User: The target is a transcription regulator AsnC/Lrp ligand binding domain-containing protein from the TACK group.

Target sequence: MPEALVAINVNVGKEDEVFNKLLEMPEVKEVFMVYGIYEIIALVEAPTMDQLRETITGKIRKVDGVKMTLTMVIVTRRVKNKG

Starting antibody Fv, numbered sequentially along each chain: VH: EVQLVQSGAEVKKPGASVKVSCKASGYNITSYAIYWVRQAPGQGLEWIGEIDLDLNYINFNEKFKSRATLTVDTSTSTAYLELSSLRSEDTAVYYCARDGSESYWGQGTLVTVSS VL: DIQMTQSPSSLSASVGDRVTITCKASQNISKYLAWFQQKPGKAPKGLIYSASSLESGVPSRFSGSGSGTDFTLTISSLQPEDFATYYCQQYRGITYTFGQGTKVEIK

Advisor: The structures and binding effects described here, however plausible, are computed predictions rather than measurements.

User: Determine whether binding rises after heavy Y32H, heavy D52E and light Y32R.

Advisor: No, predicted binding falls sharply. In the starting design, heavy Tyr32 (CDR-H1) rests against target Arg61, heavy Asp52 (CDR-H2) forms a salt bridge with that arginine, and light Tyr32 (CDR-L1) hydrogen-bonds to target Glu54. The variant cannot be placed reliably, so its contacts are unknown. The start remains the parent sequence.

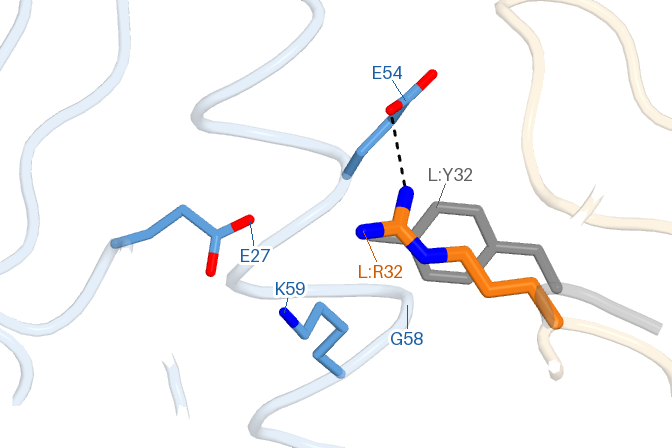
Light Y32R, with the old side chain gray, the new one orange, and target Glu27, Glu54, Gly58 and Lys59 blue. Dashes in these pictures mark polar contacts in a single prediction; only those that persist from model to model count as bonds in the text.

User: How should a variant with heavy Y32W, D52N and S101T rank against the parent sequence?

Advisor: Far below it, by prediction. Heavy Ser101 in CDR-H3 originally lies against target Lys62 and Asp64, but no dependable binding mode emerges for the variant. Neutralizing heavy Asp52 may cost the pairing with target Arg61, although this step cannot separate the mutations.

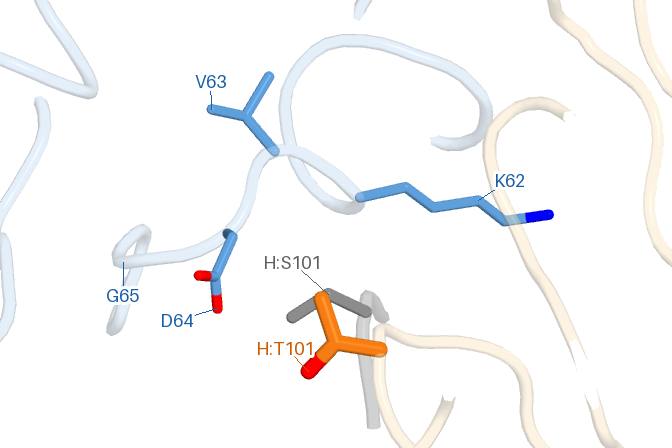
Heavy S101T beside target Lys62, Val63 and Asp64.

User: Quick sanity check on heavy N28G with D52G: gain, loss, or wash?

Advisor: A large predicted loss. Glycine removes the side chains with which heavy Asn28 (CDR-H1) meets target Met68 and heavy Asp52 meets target Arg61. It may also loosen both loops, and where the variant would sit is uncertain.

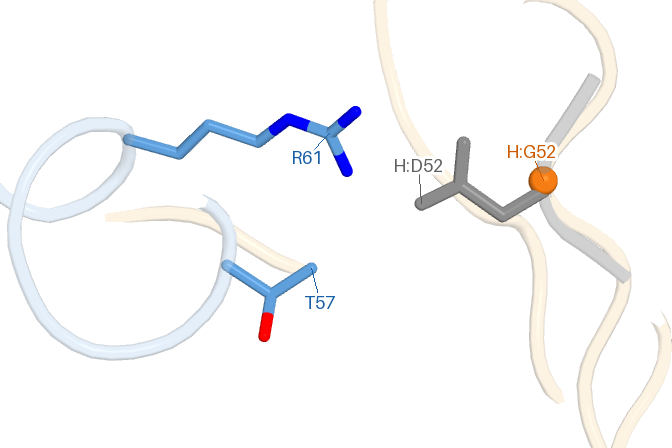
Heavy D52G laid onto the earlier design's pose, near target Thr57 and Arg61.

User: Is binding preserved, improved, or reduced following light Y49N?

Advisor: Improved, in the prediction, and this becomes the parent sequence. This framework position touches target Lys62 as either tyrosine or asparagine, while heavy Ser101 gains a backbone-to-backbone hydrogen bond with target Arg61. The smaller polar side chain may let CDR-H3 settle closer.

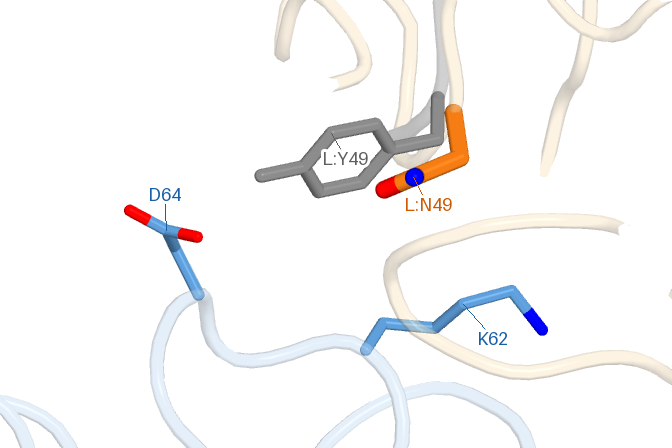
Light Y49N with target Lys62 and Asp64.

User: Do heavy D54N and light Y91P confer improved recognition of the target?

Advisor: No, modelled recognition worsens greatly. In the parent sequence, heavy Asp54 (CDR-H2) pairs with target Arg61 and hydrogen-bonds to target Thr71, while light Tyr91 (CDR-L3) covers target Gly58 and Lys62. The variant has no trustworthy placement. The lost charge, the lost ring or proline's backbone constraint could each contribute.

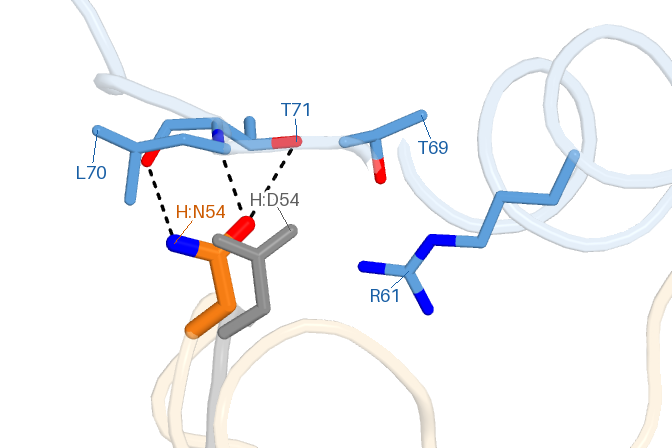
Heavy D54N among target Arg61, Thr69, Leu70 and Thr71.

User: What is the expected binding outcome of heavy G100E?

Advisor: Probably much diminished binding. Heavy Gly100 in CDR-H3 only grazes target Arg61 and Lys62. Glutamate presses against that arginine without forming a salt bridge, and heavy Tyr32 loses its packing there. Crowding plausibly outweighs a hydrogen bond gained between heavy Asp54 and target Thr69.

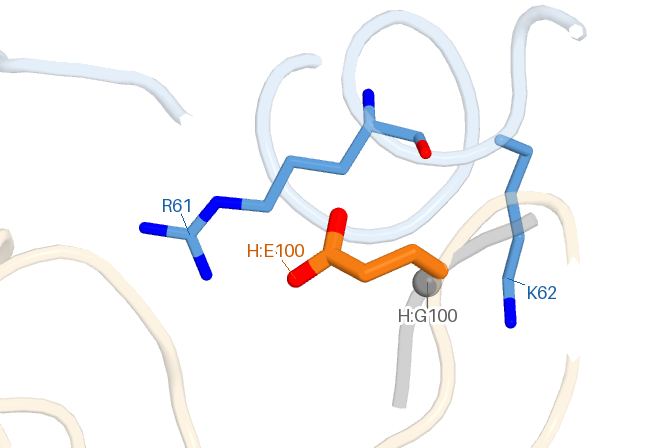
Heavy G100E next to target Arg61 and Lys62.

User: Determine whether binding rises after heavy Y32W and Y57W.

Advisor: Yes, predicted binding rises, and both mutations join the parent sequence. Heavy Trp32 keeps the tyrosine's contacts with target Arg61 and Lys67 and adds packing against target Val66. Heavy position 57 in CDR-H2 leans on target Arg53 with either ring, and heavy Ser101 picks up target Asp64. The broader rings may cover the surface better, though this step cannot apportion the credit.

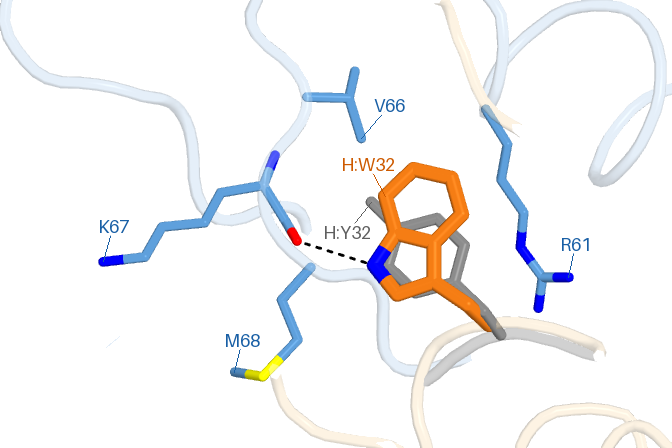
Heavy Y32W with target Arg61, Val66, Lys67 and Met68.

User: How should light I94L rank against the parent sequence?

Advisor: About level in predicted binding. Isoleucine and leucine alike only brush target Asp50 from CDR-L3, so swapping these similar side chains seems to matter little in this arrangement. The mutation is not kept.

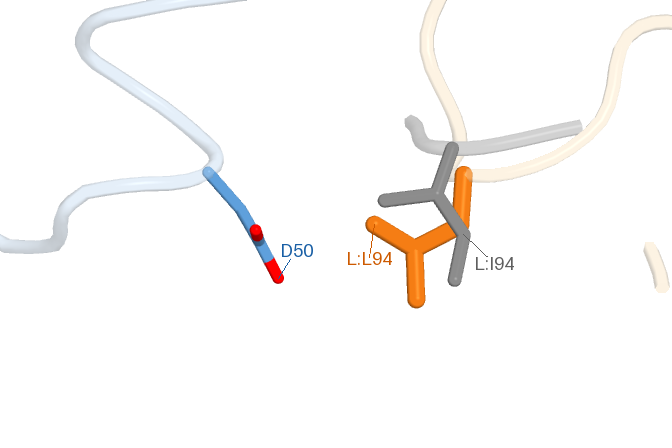
Light I94L near target Asp50.

User: Quick check on heavy L55Y with light Y91H and I94K: gain, loss, or wash?

Advisor: A large computed loss. Tyrosine at heavy 55 (CDR-H2) retains target Arg53 and Thr71 but loses leucine's contact with target Ile56, and light His91 gives up most of the packing on target Gly58 and Lys62. New salt bridges join light Lys94 to target Asp50 and heavy Glu50 to target Arg53, yet apparently cannot offset the poorer fit.

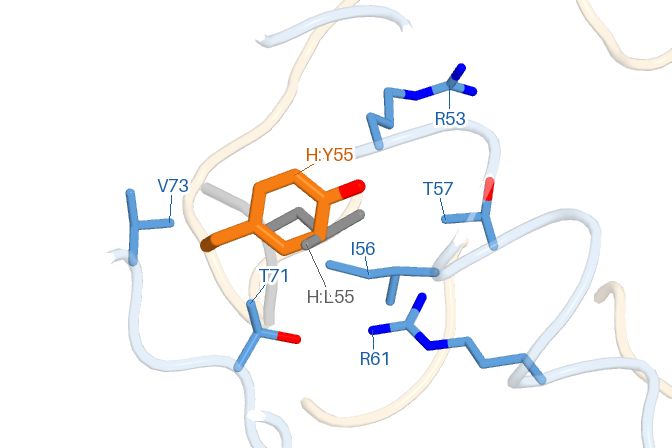
Heavy L55Y among target Arg53, Ile56, Thr57 and Thr71.

User: Is binding preserved, improved, or reduced following heavy S31D and D52Y?

Advisor: Greatly reduced, the predictions say. Heavy Ser31 in CDR-H1 of the parent sequence touches target Met68 and hydrogen-bonds to the backbone of target Thr69. Like every variant so far that replaces heavy Asp52, this one finds no convincing position. That suggests its bridge to target Arg61 matters, but other mutations accompany it each time.

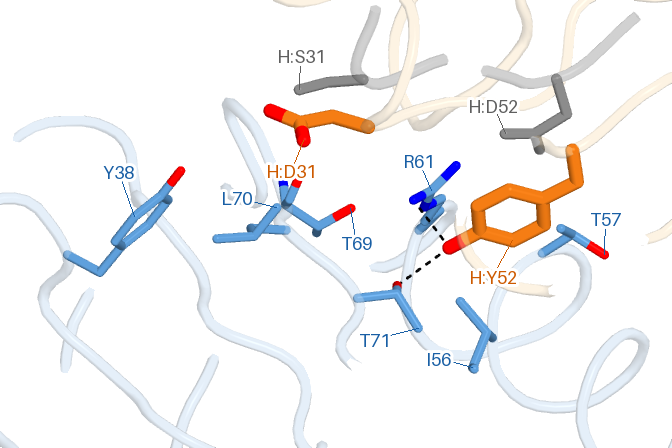
Heavy S31D and D52Y with target Thr57, Arg61, Thr69 and Thr71.

User: Do heavy W32Y and light I94L confer improved recognition?

Advisor: No, predicted recognition worsens. Tyrosine hydrogen-bonds to the backbone of target Val66 but lacks tryptophan's packing on that residue, and heavy Ser101 loses target Asp64. Light Leu94 stays peripheral. Since light I94L alone is about neutral, the decline probably reflects the smaller ring at heavy 32.

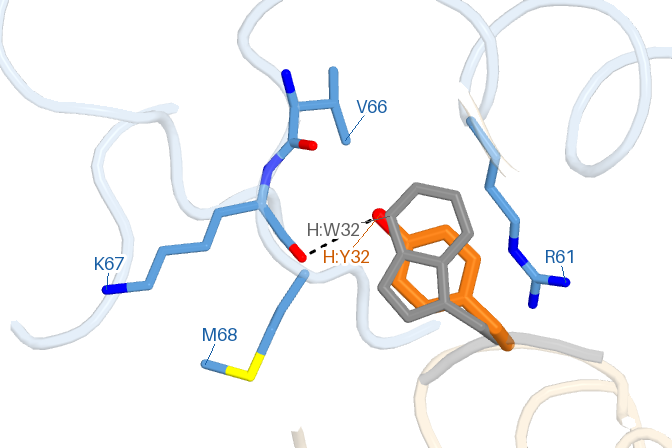
Heavy W32Y beside target Arg61, Val66 and Lys67.

User: What is the expected binding outcome of heavy D54T?

Advisor: Binding is expected to be far weaker. Heavy Asp54 bridges to target Arg61 and hydrogen-bonds to target Thr69 and Thr71, whereas threonine offers only a hydrogen bond to the arginine. Heavy Asn28, Trp32 and Ser101 also lose packing. This lone mutation suggests that a hydroxyl cannot stand in for the charged carboxylate.

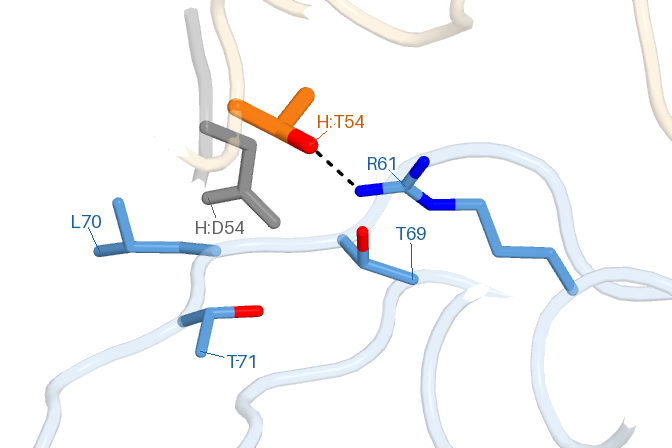
Heavy D54T with target Arg61, Thr69 and Thr71.

User: Determine whether binding rises after heavy A33K, heavy L53P and light I94L.

Advisor: Yes, computed binding rises, and all three enter the parent sequence. Heavy Ala33 in CDR-H1 hardly reaches target Arg61, whereas the long, positive lysine forms a salt bridge with target Glu54 and a hydrogen bond with target Thr57. Light Leu94 now nestles against target Asp50, Gln51 and Glu54. Heavy position 53 makes no lasting contact before or after, though proline might shape CDR-H2.

The antibody also shifts, with heavy Asn28 and Ser31 leaving target Met68 as heavy Asp52 and Leu55 meet target Thr57. The gain belongs to the mutations as a set.

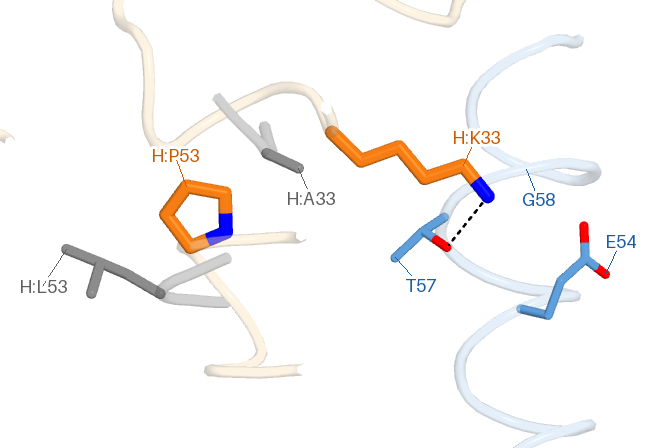
Heavy A33K and L53P with target Glu54, Thr57 and Gly58.

User: How should heavy D99H with light Y32R rank against the parent sequence?

Advisor: Far below it in predicted binding. Heavy Asp99 (CDR-H3) pairs with target Lys62, and light Tyr32 now hydrogen-bonds to target Glu27 and lies along target Lys59. Removing an acid and adding a positive charge near these lysines is plausibly unfavorable, but the variant's geometry is too uncertain to tell.

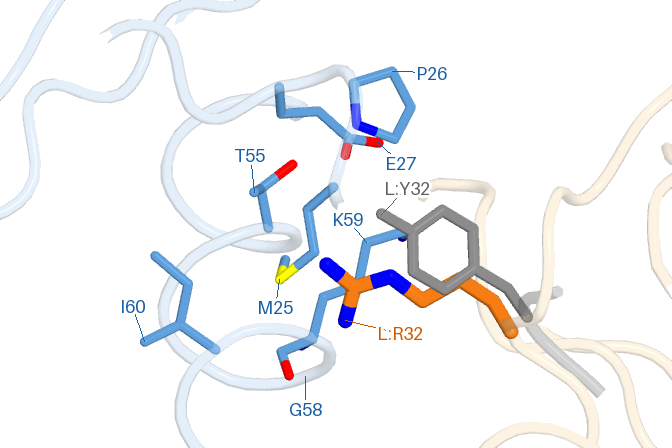
Light Y32R laid onto the earlier design's pose, near target Pro26, Glu27 and Lys59.

User: Quick check on heavy K33Y: gain, loss, or wash?

Advisor: A steep predicted loss. Tyrosine sits against target Thr57 and Gly58 but forfeits lysine's salt bridge to target Glu54 and hydrogen bond to target Thr57. Heavy Glu50 also ends up near target Glu54, so the lysine may serve to balance acids that would otherwise repel.

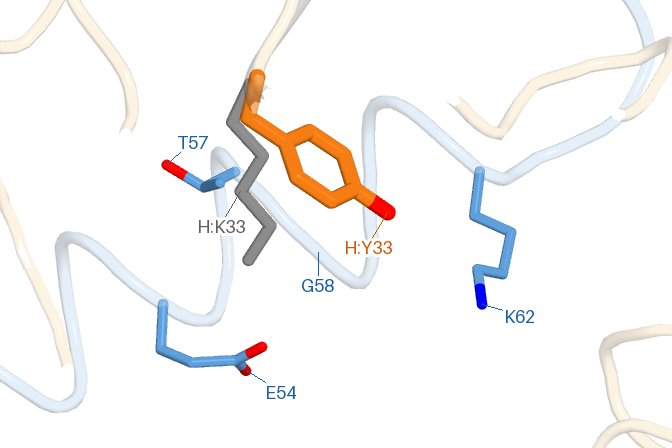
Heavy K33Y among target Glu54, Thr57, Gly58 and Lys62.

User: Is binding preserved, improved, or reduced following light Y32F, Y91H and Y96D?

Advisor: Sharply reduced, as modelled. Light Phe32, lacking the hydroxyl, loses the hydrogen bond to target Glu27. Light His91 trades tyrosine's packing on target Lys59 and Lys62 for a hydrogen bond to the latter. Light Tyr96 in CDR-L3 hydrogen-bonds to target Glu54, while aspartate makes no stable contact, perhaps through repulsion. Heavy Lys33 also loses its hold on target Glu54 and Thr57.

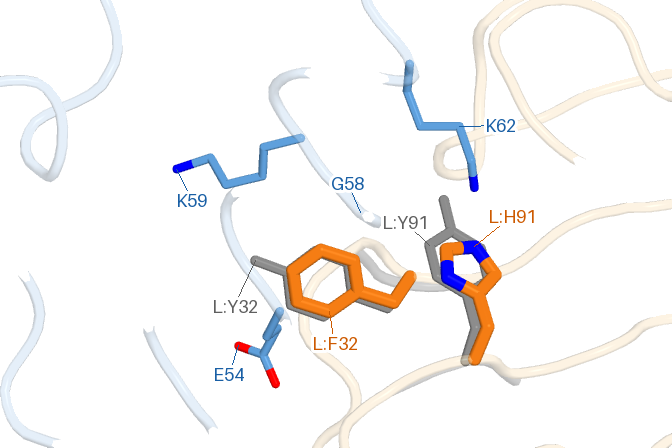
Light Y32F and Y91H, with the old binder laid onto the new pose, near target Glu54, Lys59 and Lys62.

User: Do heavy D52W, heavy D54E and light S30N confer improved recognition?

Advisor: No, predicted recognition is far worse. Heavy Trp52 lies against target Ile56, Thr57 and Arg61 but cannot form aspartate's salt bridge. Heavy Glu54 loses the same arginine despite keeping its charge, and heavy Leu55 loses its packing, possibly because the bulkier residues displace the loop. Closer contact between light Asn30 (CDR-L1) and target Pro26 does not compensate.

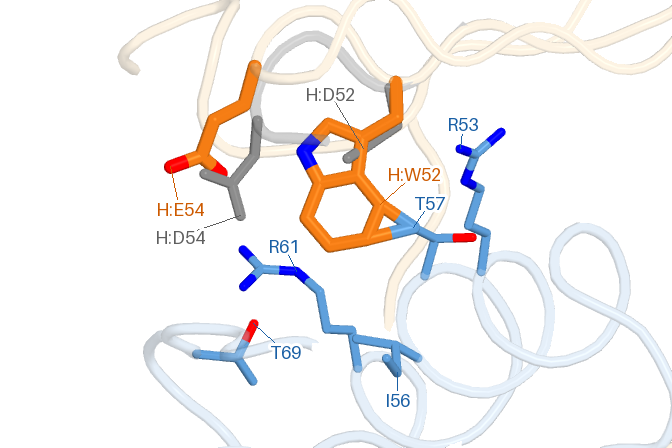
Heavy D52W and D54E with target Ile56, Thr57, Arg61 and Thr69.

User: What is the expected binding outcome of heavy D54Y with light Y91T?

Advisor: Severely diminished binding is predicted. Heavy Tyr54 merely skims target Arg61 where aspartate forms a salt bridge, and the backbone of heavy Ser31 loses its hydrogen bond there too. Light Thr91 keeps its backbone hydrogen bond to target Lys59 but lacks the ring's packing on target Lys59 and Lys62. Either mutation could be responsible.

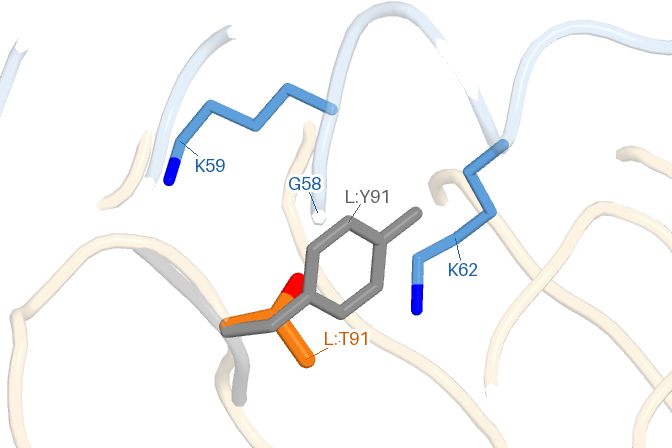
Light Y91T beside target Gly58, Lys59 and Lys62.

User: Which design comes out best, and what does this target want from a binder?

Advisor: The best carries heavy Y32W, A33K, L53P and Y57W with light Y49N and I94L. It is predicted to bind far better than the start, with a confidently modelled interface.

Its sequence: VH: EVQLVQSGAEVKKPGASVKVSCKASGYNITSWKIYWVRQAPGQGLEWIGEIDPDLNWINFNEKFKSRATLTVDTSTSTAYLELSSLRSEDTAVYYCARDGSESYWGQGTLVTVSS VL: DIQMTQSPSSLSASVGDRVTITCKASQNISKYLAWFQQKPGKAPKGLINSASSLESGVPSRFSGSGSGTDFTLTISSLQPEDFATYYCQQYRGLTYTFGQGTKVEIK

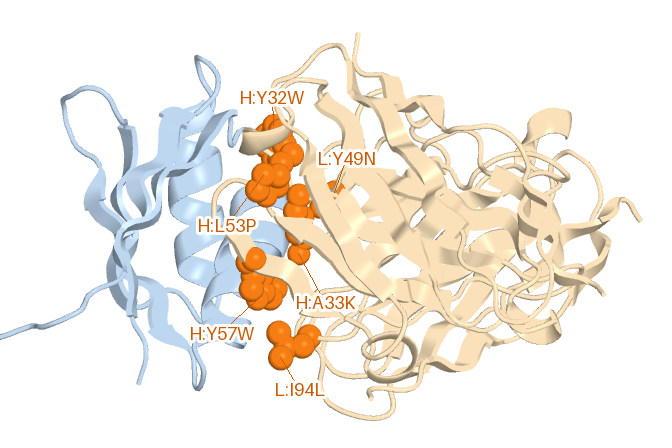
The whole final complex, with the target pale blue, the binder pale orange and side chains that differ from the start as orange spheres.

The predictions favor well-placed complementary charges along the target's helical face: aspartates at heavy 52 and 54 for target Arg61, aspartate at heavy 99 for target Lys62, and lysine at heavy 33 for target Glu54. Single mutations support heavy Asp54 and Lys33, while the other two rest on combined changes.

Around these charges, they favor aromatic rings that can lie along long target side chains: heavy Trp32 on target Arg61, heavy Trp57 on target Arg53, and light Tyr91 on target Lys59 and Lys62. Light Tyr32 and Tyr96 add hydrogen bonds to target Glu27 and Glu54, respectively. Leucines at heavy 55 and light 94 supply further packing, and light 49 does better with asparagine than tyrosine.

They disfavor neutralizing or enlarging the CDR-H2 aspartates, putting glutamate in place of heavy Gly100, and combinations that remove the tyrosines of the light-chain loops. An added salt bridge is unlikely to help if the surrounding packing is lost.